# Designing a helical minibinder against a VOC family protein from Eggerthella sinensis

The starting design was a 66-residue minibinder that laid two helices and an N-terminal loop against its target, a VOC family virulence protein from Eggerthella sinensis (possibly one domain of it).

Target sequence: MYAIAKLDHLVITTANIGACTAFYRALGFEARNAGERWELFAGDFKVNVHLLGHELEPKARAVQPGSADVCFEIQGSIEDCRDELESRGLTIELGIVERHGVRGAMRSVYLRDPDGNLVELCSYE

Starting binder: QNYHFDSPDDYKLWSLKAIAEYYEQQYEKAKGTSGPRERFARDLYEEYKQEYEEFRRELAERRRRQ

The binder's loop rested on target Leu51 and His54. Its first helix ran past target Trp38 and along the target helix spanning Ile17 to Ala26. Its second helix met target Arg25, Ala26 and the stretch around Ser87.

All structures, and all calls on whether binding rose, fell or held, came from computation rather than experiment. Every mutation below is in the binder, and each variant was built on and compared with the template, the best design up to that point.

## The first helix and the Ser87 edge

W14F/S15D/Y23E/F40Y sharply reduced predicted binding. Binder Phe14 kept target Leu51 but lost Ile17, Glu23 gave up a hydrogen bond to the backbone of target Ala22, and Tyr40 lost target Ala26. Binder Asp15 still hydrogen-bonded to target Trp38, but brought a carboxylate against Ile17. Thinner packing and a charge in hydrophobic surroundings were both plausible costs.

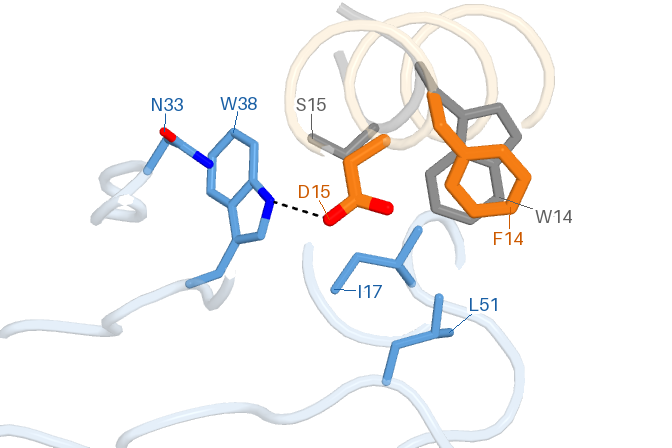
S15D and W14F near target Ile17, Trp38 and Leu51, with old side chains gray, new ones orange and target residues blue. These views use one predicted model apiece and draw its polar contacts as dashes; the text follows the consensus of the predictions, so the two can differ.

With K12Y/S15I/Y22L/P36Y, predicted binding also fell steeply. The complex could not be modelled reliably, so the new contacts were unknown. Isoleucine has no hydroxyl to repeat the bond from binder Ser15 to target Trp38, though any of the mutations could have contributed.

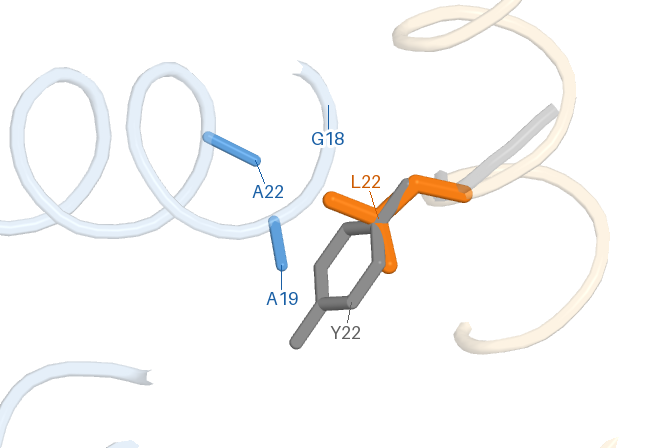
Y22L overlaid on the template's pose, beside target Gly18, Ala19 and Ala22.

Y22L/R37Y reduced predicted binding. Binder Leu22 covered the same target residues as the tyrosine had: Gly18, Ala19 and Ala22. Binder Tyr37 kept the backbone hydrogen bond with target Ser87 and packed against Arg88 and Gly89, but lacked the arginine's bond to the Glu86 backbone. The contacts did not reveal which mutation mattered more.

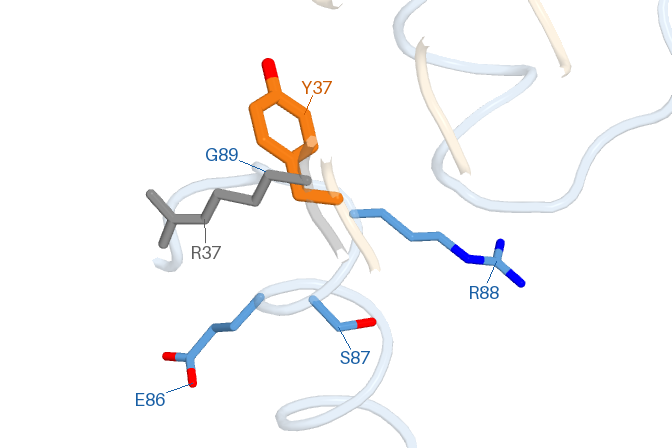
R37Y beside target Glu86, Ser87, Arg88 and Gly89.

P8S/P36A left predicted binding essentially unchanged. Binder Ser8 stayed against target Gly35 and replaced proline's packing on Glu36 with hydrogen bonds, while binder Ala36 only grazed target Ser87. Neither proline seemed essential, and the template was kept.

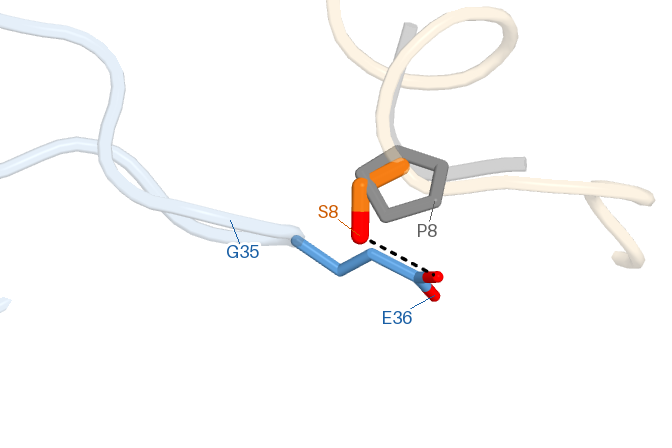
P8S next to target Gly35 and Glu36.

Predicted binding held about level for P8G/K12I/Y22M/Y23D too. Binder Gly8 hardly reached the target, Ile12 still rested on target Asn33, and Met22 covered target Gly18 and Ala19 but not Ala22. Binder Asp23 traded its hold on target Ala22 for a salt bridge with Arg25, while binder Tyr48 lost its hydrogen bond to that arginine. Gains and losses may have cancelled.

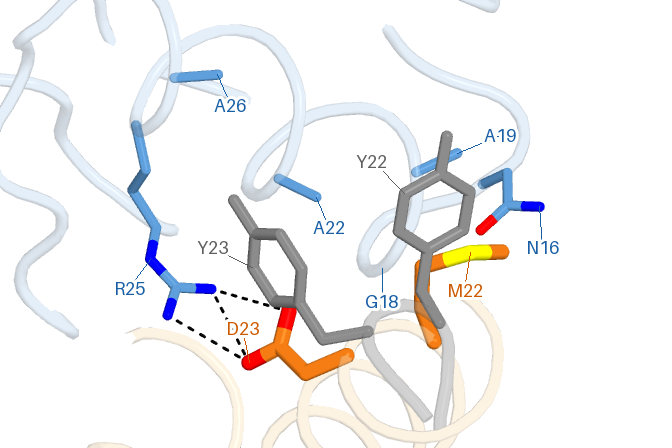
Y22M and Y23D along the target helix bearing Gly18, Ala19, Ala22 and Arg25.

## The N-terminal loop and the Arg25 patch

Y3H/L16R/L44V/E47S caused a large reduction in predicted binding. No dependable pose emerged. In the template, binder Tyr3 and Leu16 had covered target Leu51 and Trp38, and binder Leu44 and Glu47 had held target Arg25. Disturbing hydrophobic cover and a charge pair at once probably removed too much support.

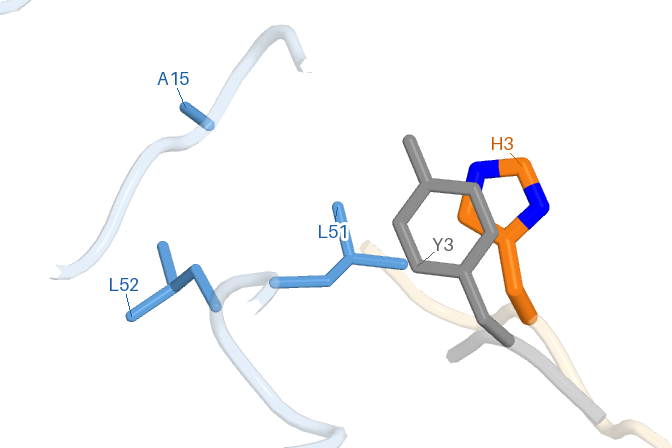
Y3H near target Ala15, Leu51 and Leu52.

For Y3W/K12G/A18L/R37F, predicted binding was much reduced. Binder Trp3 added contact with target His54, and Phe37 lay along target Ser87 to Gly89 without the bond to Glu86. Binder Gly12 nearly lost target Asn33, Leu18 remained peripheral, and Tyr22 slipped off target Gly18. These modest shifts did not explain so large a drop.

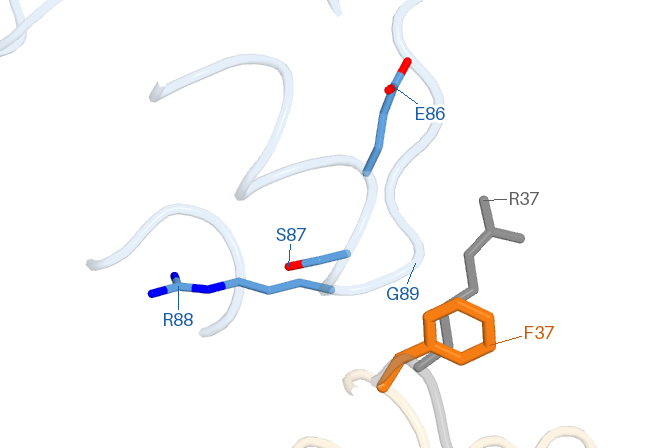
R37F against the target stretch from Glu86 to Gly89.

Y22H/Y48L lowered predicted binding. Binder His22 retained the tyrosine's partners, and Leu48 packed against target Arg25 instead of hydrogen-bonding to it. That bond had already disappeared once without a net penalty, so the smaller, more polar ring over target Ala19 and Ala22 was a reasonable suspect, though it was not tested alone.

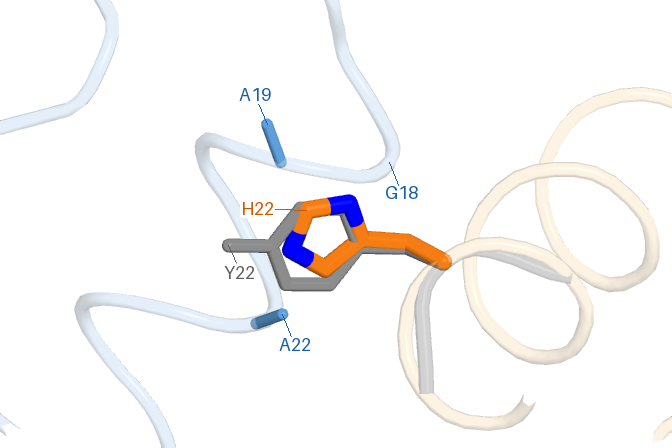
Y22H over target Gly18, Ala19 and Ala22.

Y11Q/E47K reduced predicted binding severely. The variant's placement was too uncertain to interpret. It removed the binder Tyr11 ring that had lain across target Glu36, Arg37, Trp38 and His54, and put a positive charge where binder Glu47 had paired with target Arg25. Either could have been costly.

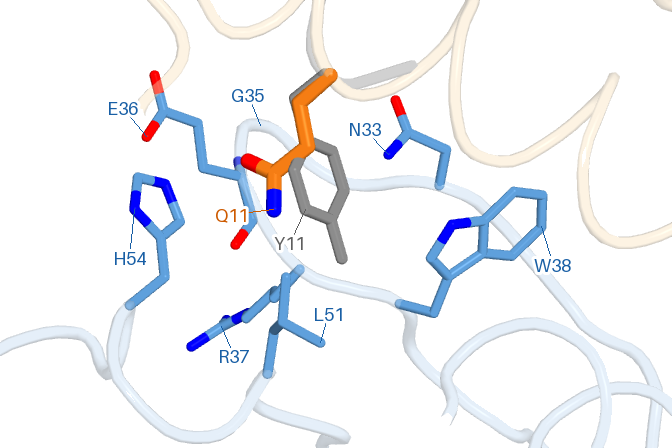
Y11Q superimposed on the template's pose, near target Glu36, Arg37, Trp38 and His54.

Predicted binding dropped a long way with S7L/E47D. Binder Leu7 merely brushed target Glu36, as serine had, while binder Phe5 lost target Leu51. Binder Asp47 kept the negative charge but made no stable contact. Being one methylene shorter than glutamate, it apparently could not reach target Arg25.

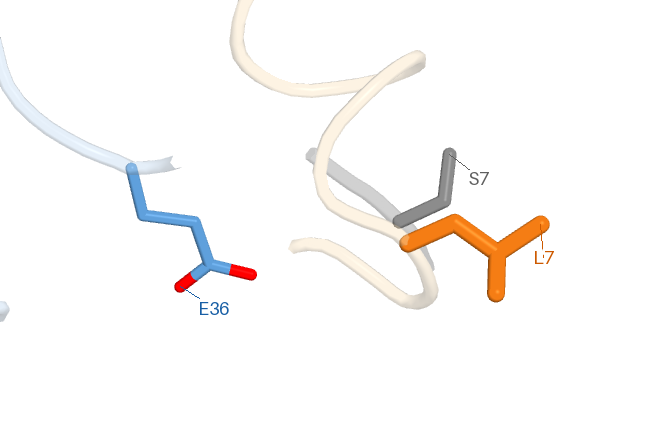
S7L beside target Glu36.

K12G/A18M made no appreciable difference to predicted binding. Binder Gly12 again almost let go of target Asn33, while Met18 gained packing on target Ile17 and Tyr11 picked up target Leu51. The lysine's contact was either minor or offset by these additions. The starting design remained the template.

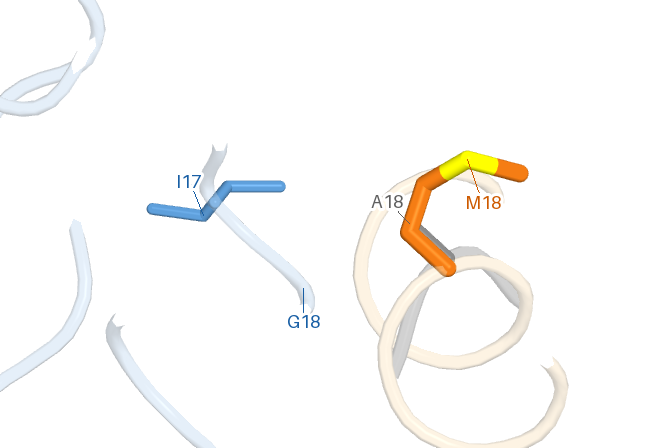
A18M near target Ile17 and Gly18.

P36V/E47V reduced predicted binding. Binder Val36 packed on target Ser87 much as proline had, but Val47 no longer engaged the target. The missing salt bridge to target Arg25 was the likelier cause, consistent with the aspartate variant.

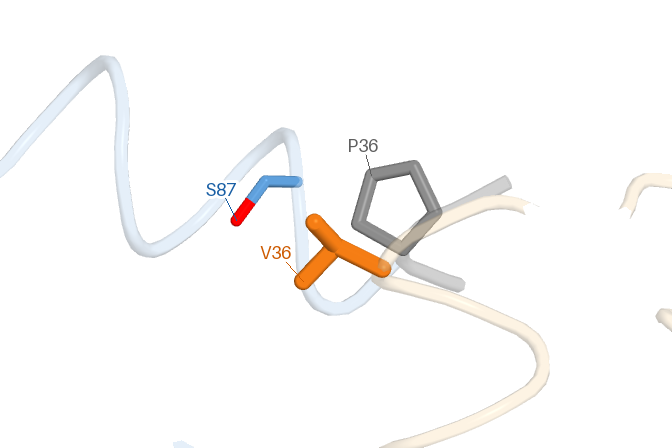
P36V next to target Ser87.

## The Trp38 face and the second helix

Y11F/P36S improved predicted binding and became the template. Binder Phe11 kept target Glu36, Arg37 and Trp38 and exchanged His54 for Leu51, a suitable neighbor for a ring without a hydroxyl. Binder Ser36 stayed packed on target Ser87 and added a hydrogen bond to its backbone, which proline cannot donate. Both changes made chemical sense, and their shares could not be separated.

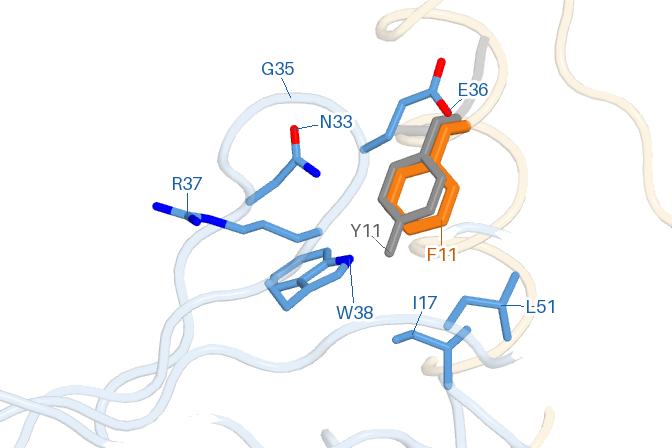
Y11F among target Glu36, Arg37, Trp38 and Leu51.

A18R/I19T/Y23F/F40L greatly reduced predicted binding. Binder Thr19 lost isoleucine's packing on target Thr21 and Trp38, and Leu40 kept target Arg88 but lost Ala26. Binder Arg18 found no lasting partner, and Phe23 could not hydrogen-bond to target Ala22. Shrinking the hydrophobic side chains at binder positions 19 and 40 probably left the center of the interface poorly filled.

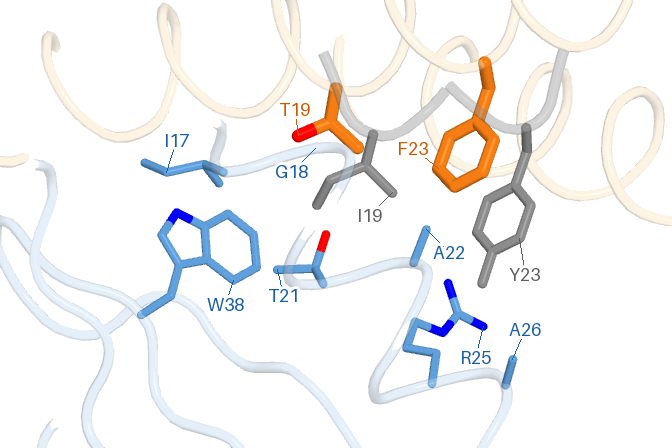
I19T and Y23F near target Gly18, Thr21, Ala22 and Trp38.

With Y23F/R37H, predicted binding was about unchanged, and the template stayed. Binder Phe23 still packed on target Ala22, and His37 kept the backbone bond with target Ser87 while losing the one to Glu86. Neither the tyrosine hydroxyl nor the arginine side chain appeared necessary, which pointed to the other mutations for the preceding drop.

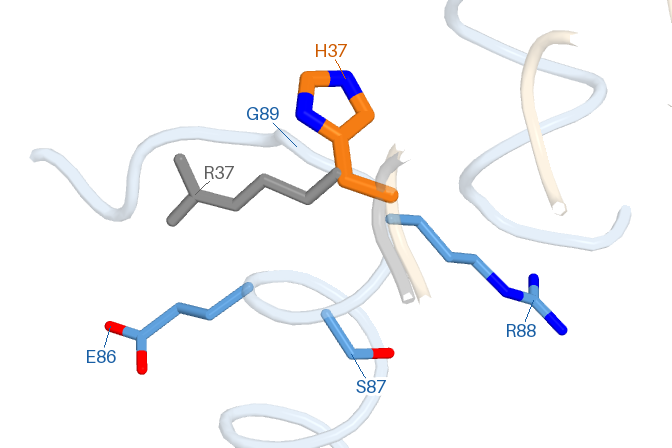
R37H alongside target Glu86, Ser87, Arg88 and Gly89.

S36Q/L44K brought a steep reduction in predicted binding. Binder Gln36 touched target Ser87 but lost the serine's hydrogen bond. Binder Lys44 placed a positive charge close to target Arg25, where leucine had offered neutral packing. Repulsion was a likely contributor, since earlier designs had managed without the bond at position 36.

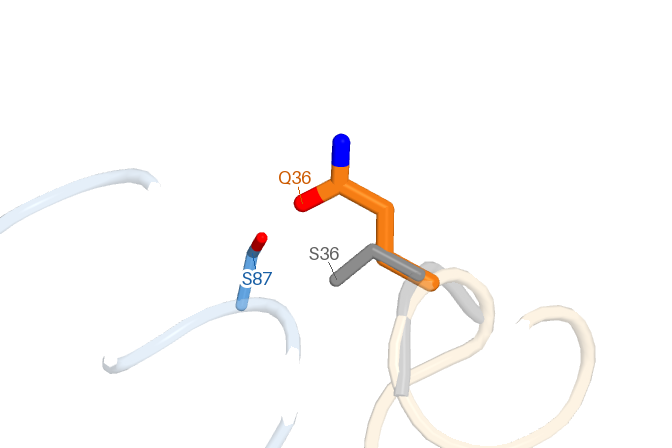
S36Q beside target Ser87.

## The rim of the interface

P8A/Q26M/G35P/R37A improved predicted binding, and all four mutations passed into the new template. Binder Ala8 kept target Gly35, Met26 grazed target Arg88, and Pro35 made no consistent contact. Binder Ala37 retained only the backbone bond with target Ser87. Elsewhere, binder Phe11 gained target Ile17 and Ile19 gained target Ala22, while Tyr22 lost target Gly18 and Tyr48 its bond to target Arg25.

The mutated residues' own contacts did not account for the gain. Proline may have steadied the start of the second helix, or the binder may have seated better overall.

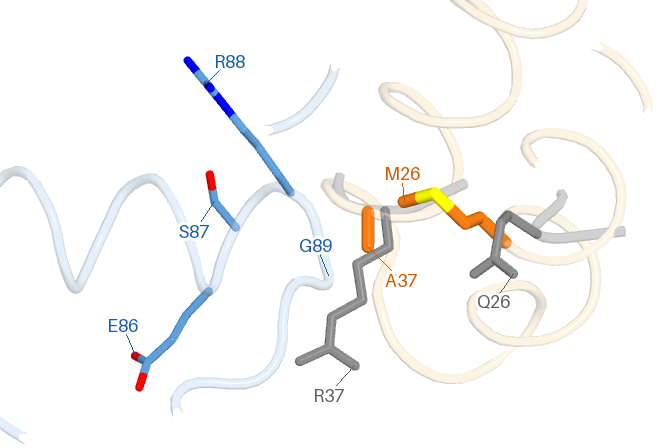
R37A and Q26M near target Glu86, Ser87, Arg88 and Gly89.

Predicted binding was reduced by A8V/K12W. Binder Val8 still met target Gly35 and Trp12 still met target Asn33, so the contacts offered no explanation. The extra bulk reached no new partners and may have fitted this edge less well.

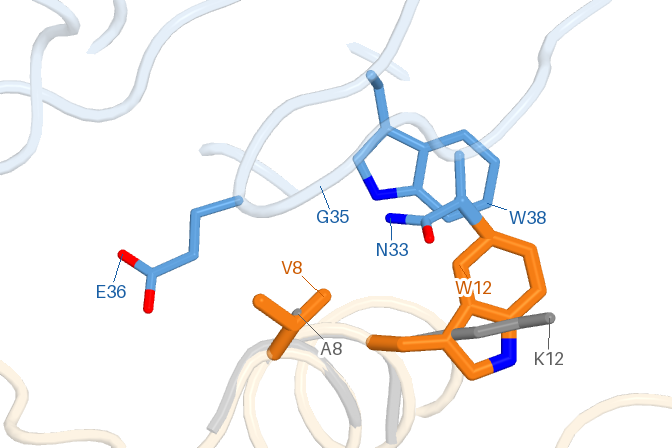
K12W and A8V beside target Asn33, Gly35 and Glu36.

Y23F/Q25E left predicted binding where it was and was not carried forward. Binder Phe23 packed on target Ala22 and Arg25 without the tyrosine's hydrogen bond, and binder Glu25 stayed off the target, as glutamine had. The hydroxyl at position 23 again looked dispensable.

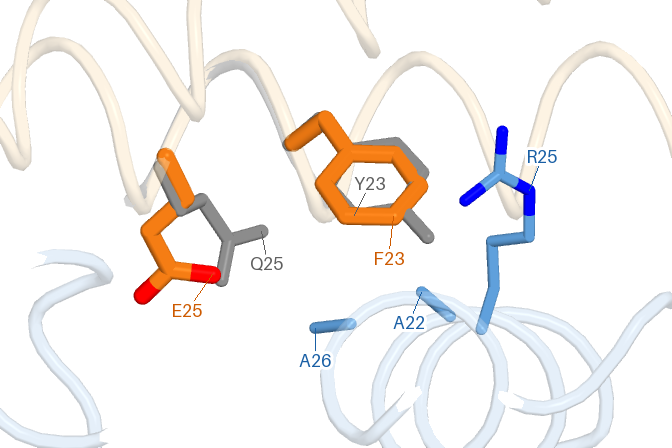
Y23F and Q25E near target Ala22, Arg25 and Ala26.

## What the target asks of a binder

The best design overall combined Y11F/P36S with P8A/Q26M/G35P/R37A. Its predicted binding was improved over the start, and its interface was modelled with confidence.

Final binder: QNYHFDSADDFKLWSLKAIAEYYEQMYEKAKGTSPSAERFARDLYEEYKQEYEEFRRELAERRRRQ

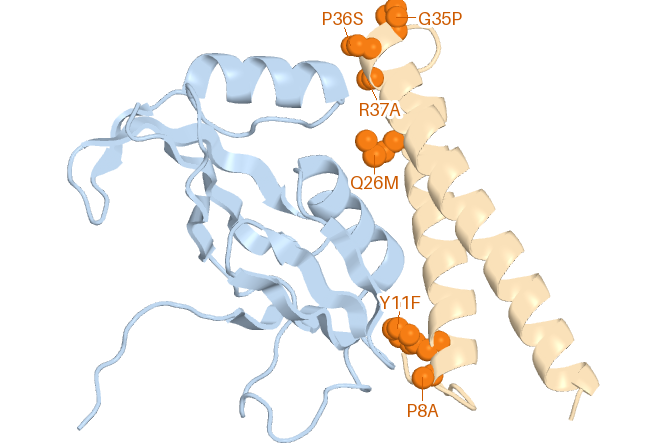
The final complex, with the target pale blue, the binder pale orange and side chains that differ from the start shown as orange spheres.

The predictions favored a hydrophobic first-helix face over target Ile17, Trp38 and Leu51, made of binder Phe11, Trp14, Leu16 and Ile19, with Ser15 hydrogen-bonding to target Trp38. Binder Tyr3 and Phe5 extended this cover, and Phe40 spanned target Ala26 and Arg88. Because mutations always came in groups, these preferences were inferences.

At target Arg25, they favored binder Leu44 for packing and Glu47 for a salt bridge. Every variant that replaced that glutamate had reduced predicted binding, even the one with aspartate. At target Ser87, they favored a small hydrogen-bond donor at binder position 36 and a backbone bond from position 37, where alanine sufficed.

Over the alanines of the target helix, binder position 22 fared best as tyrosine, with methionine tolerated in one combination. Binder position 23 accepted phenylalanine, and position 8 accepted alanine, serine or glycine.

The predictions argued against positive charge facing target Arg25, a shorter acid at binder position 47, and smaller or more polar replacements in the hydrophobic center. Large aromatics at binder positions 12, 36 and 37 also appeared only in variants with reduced predicted binding.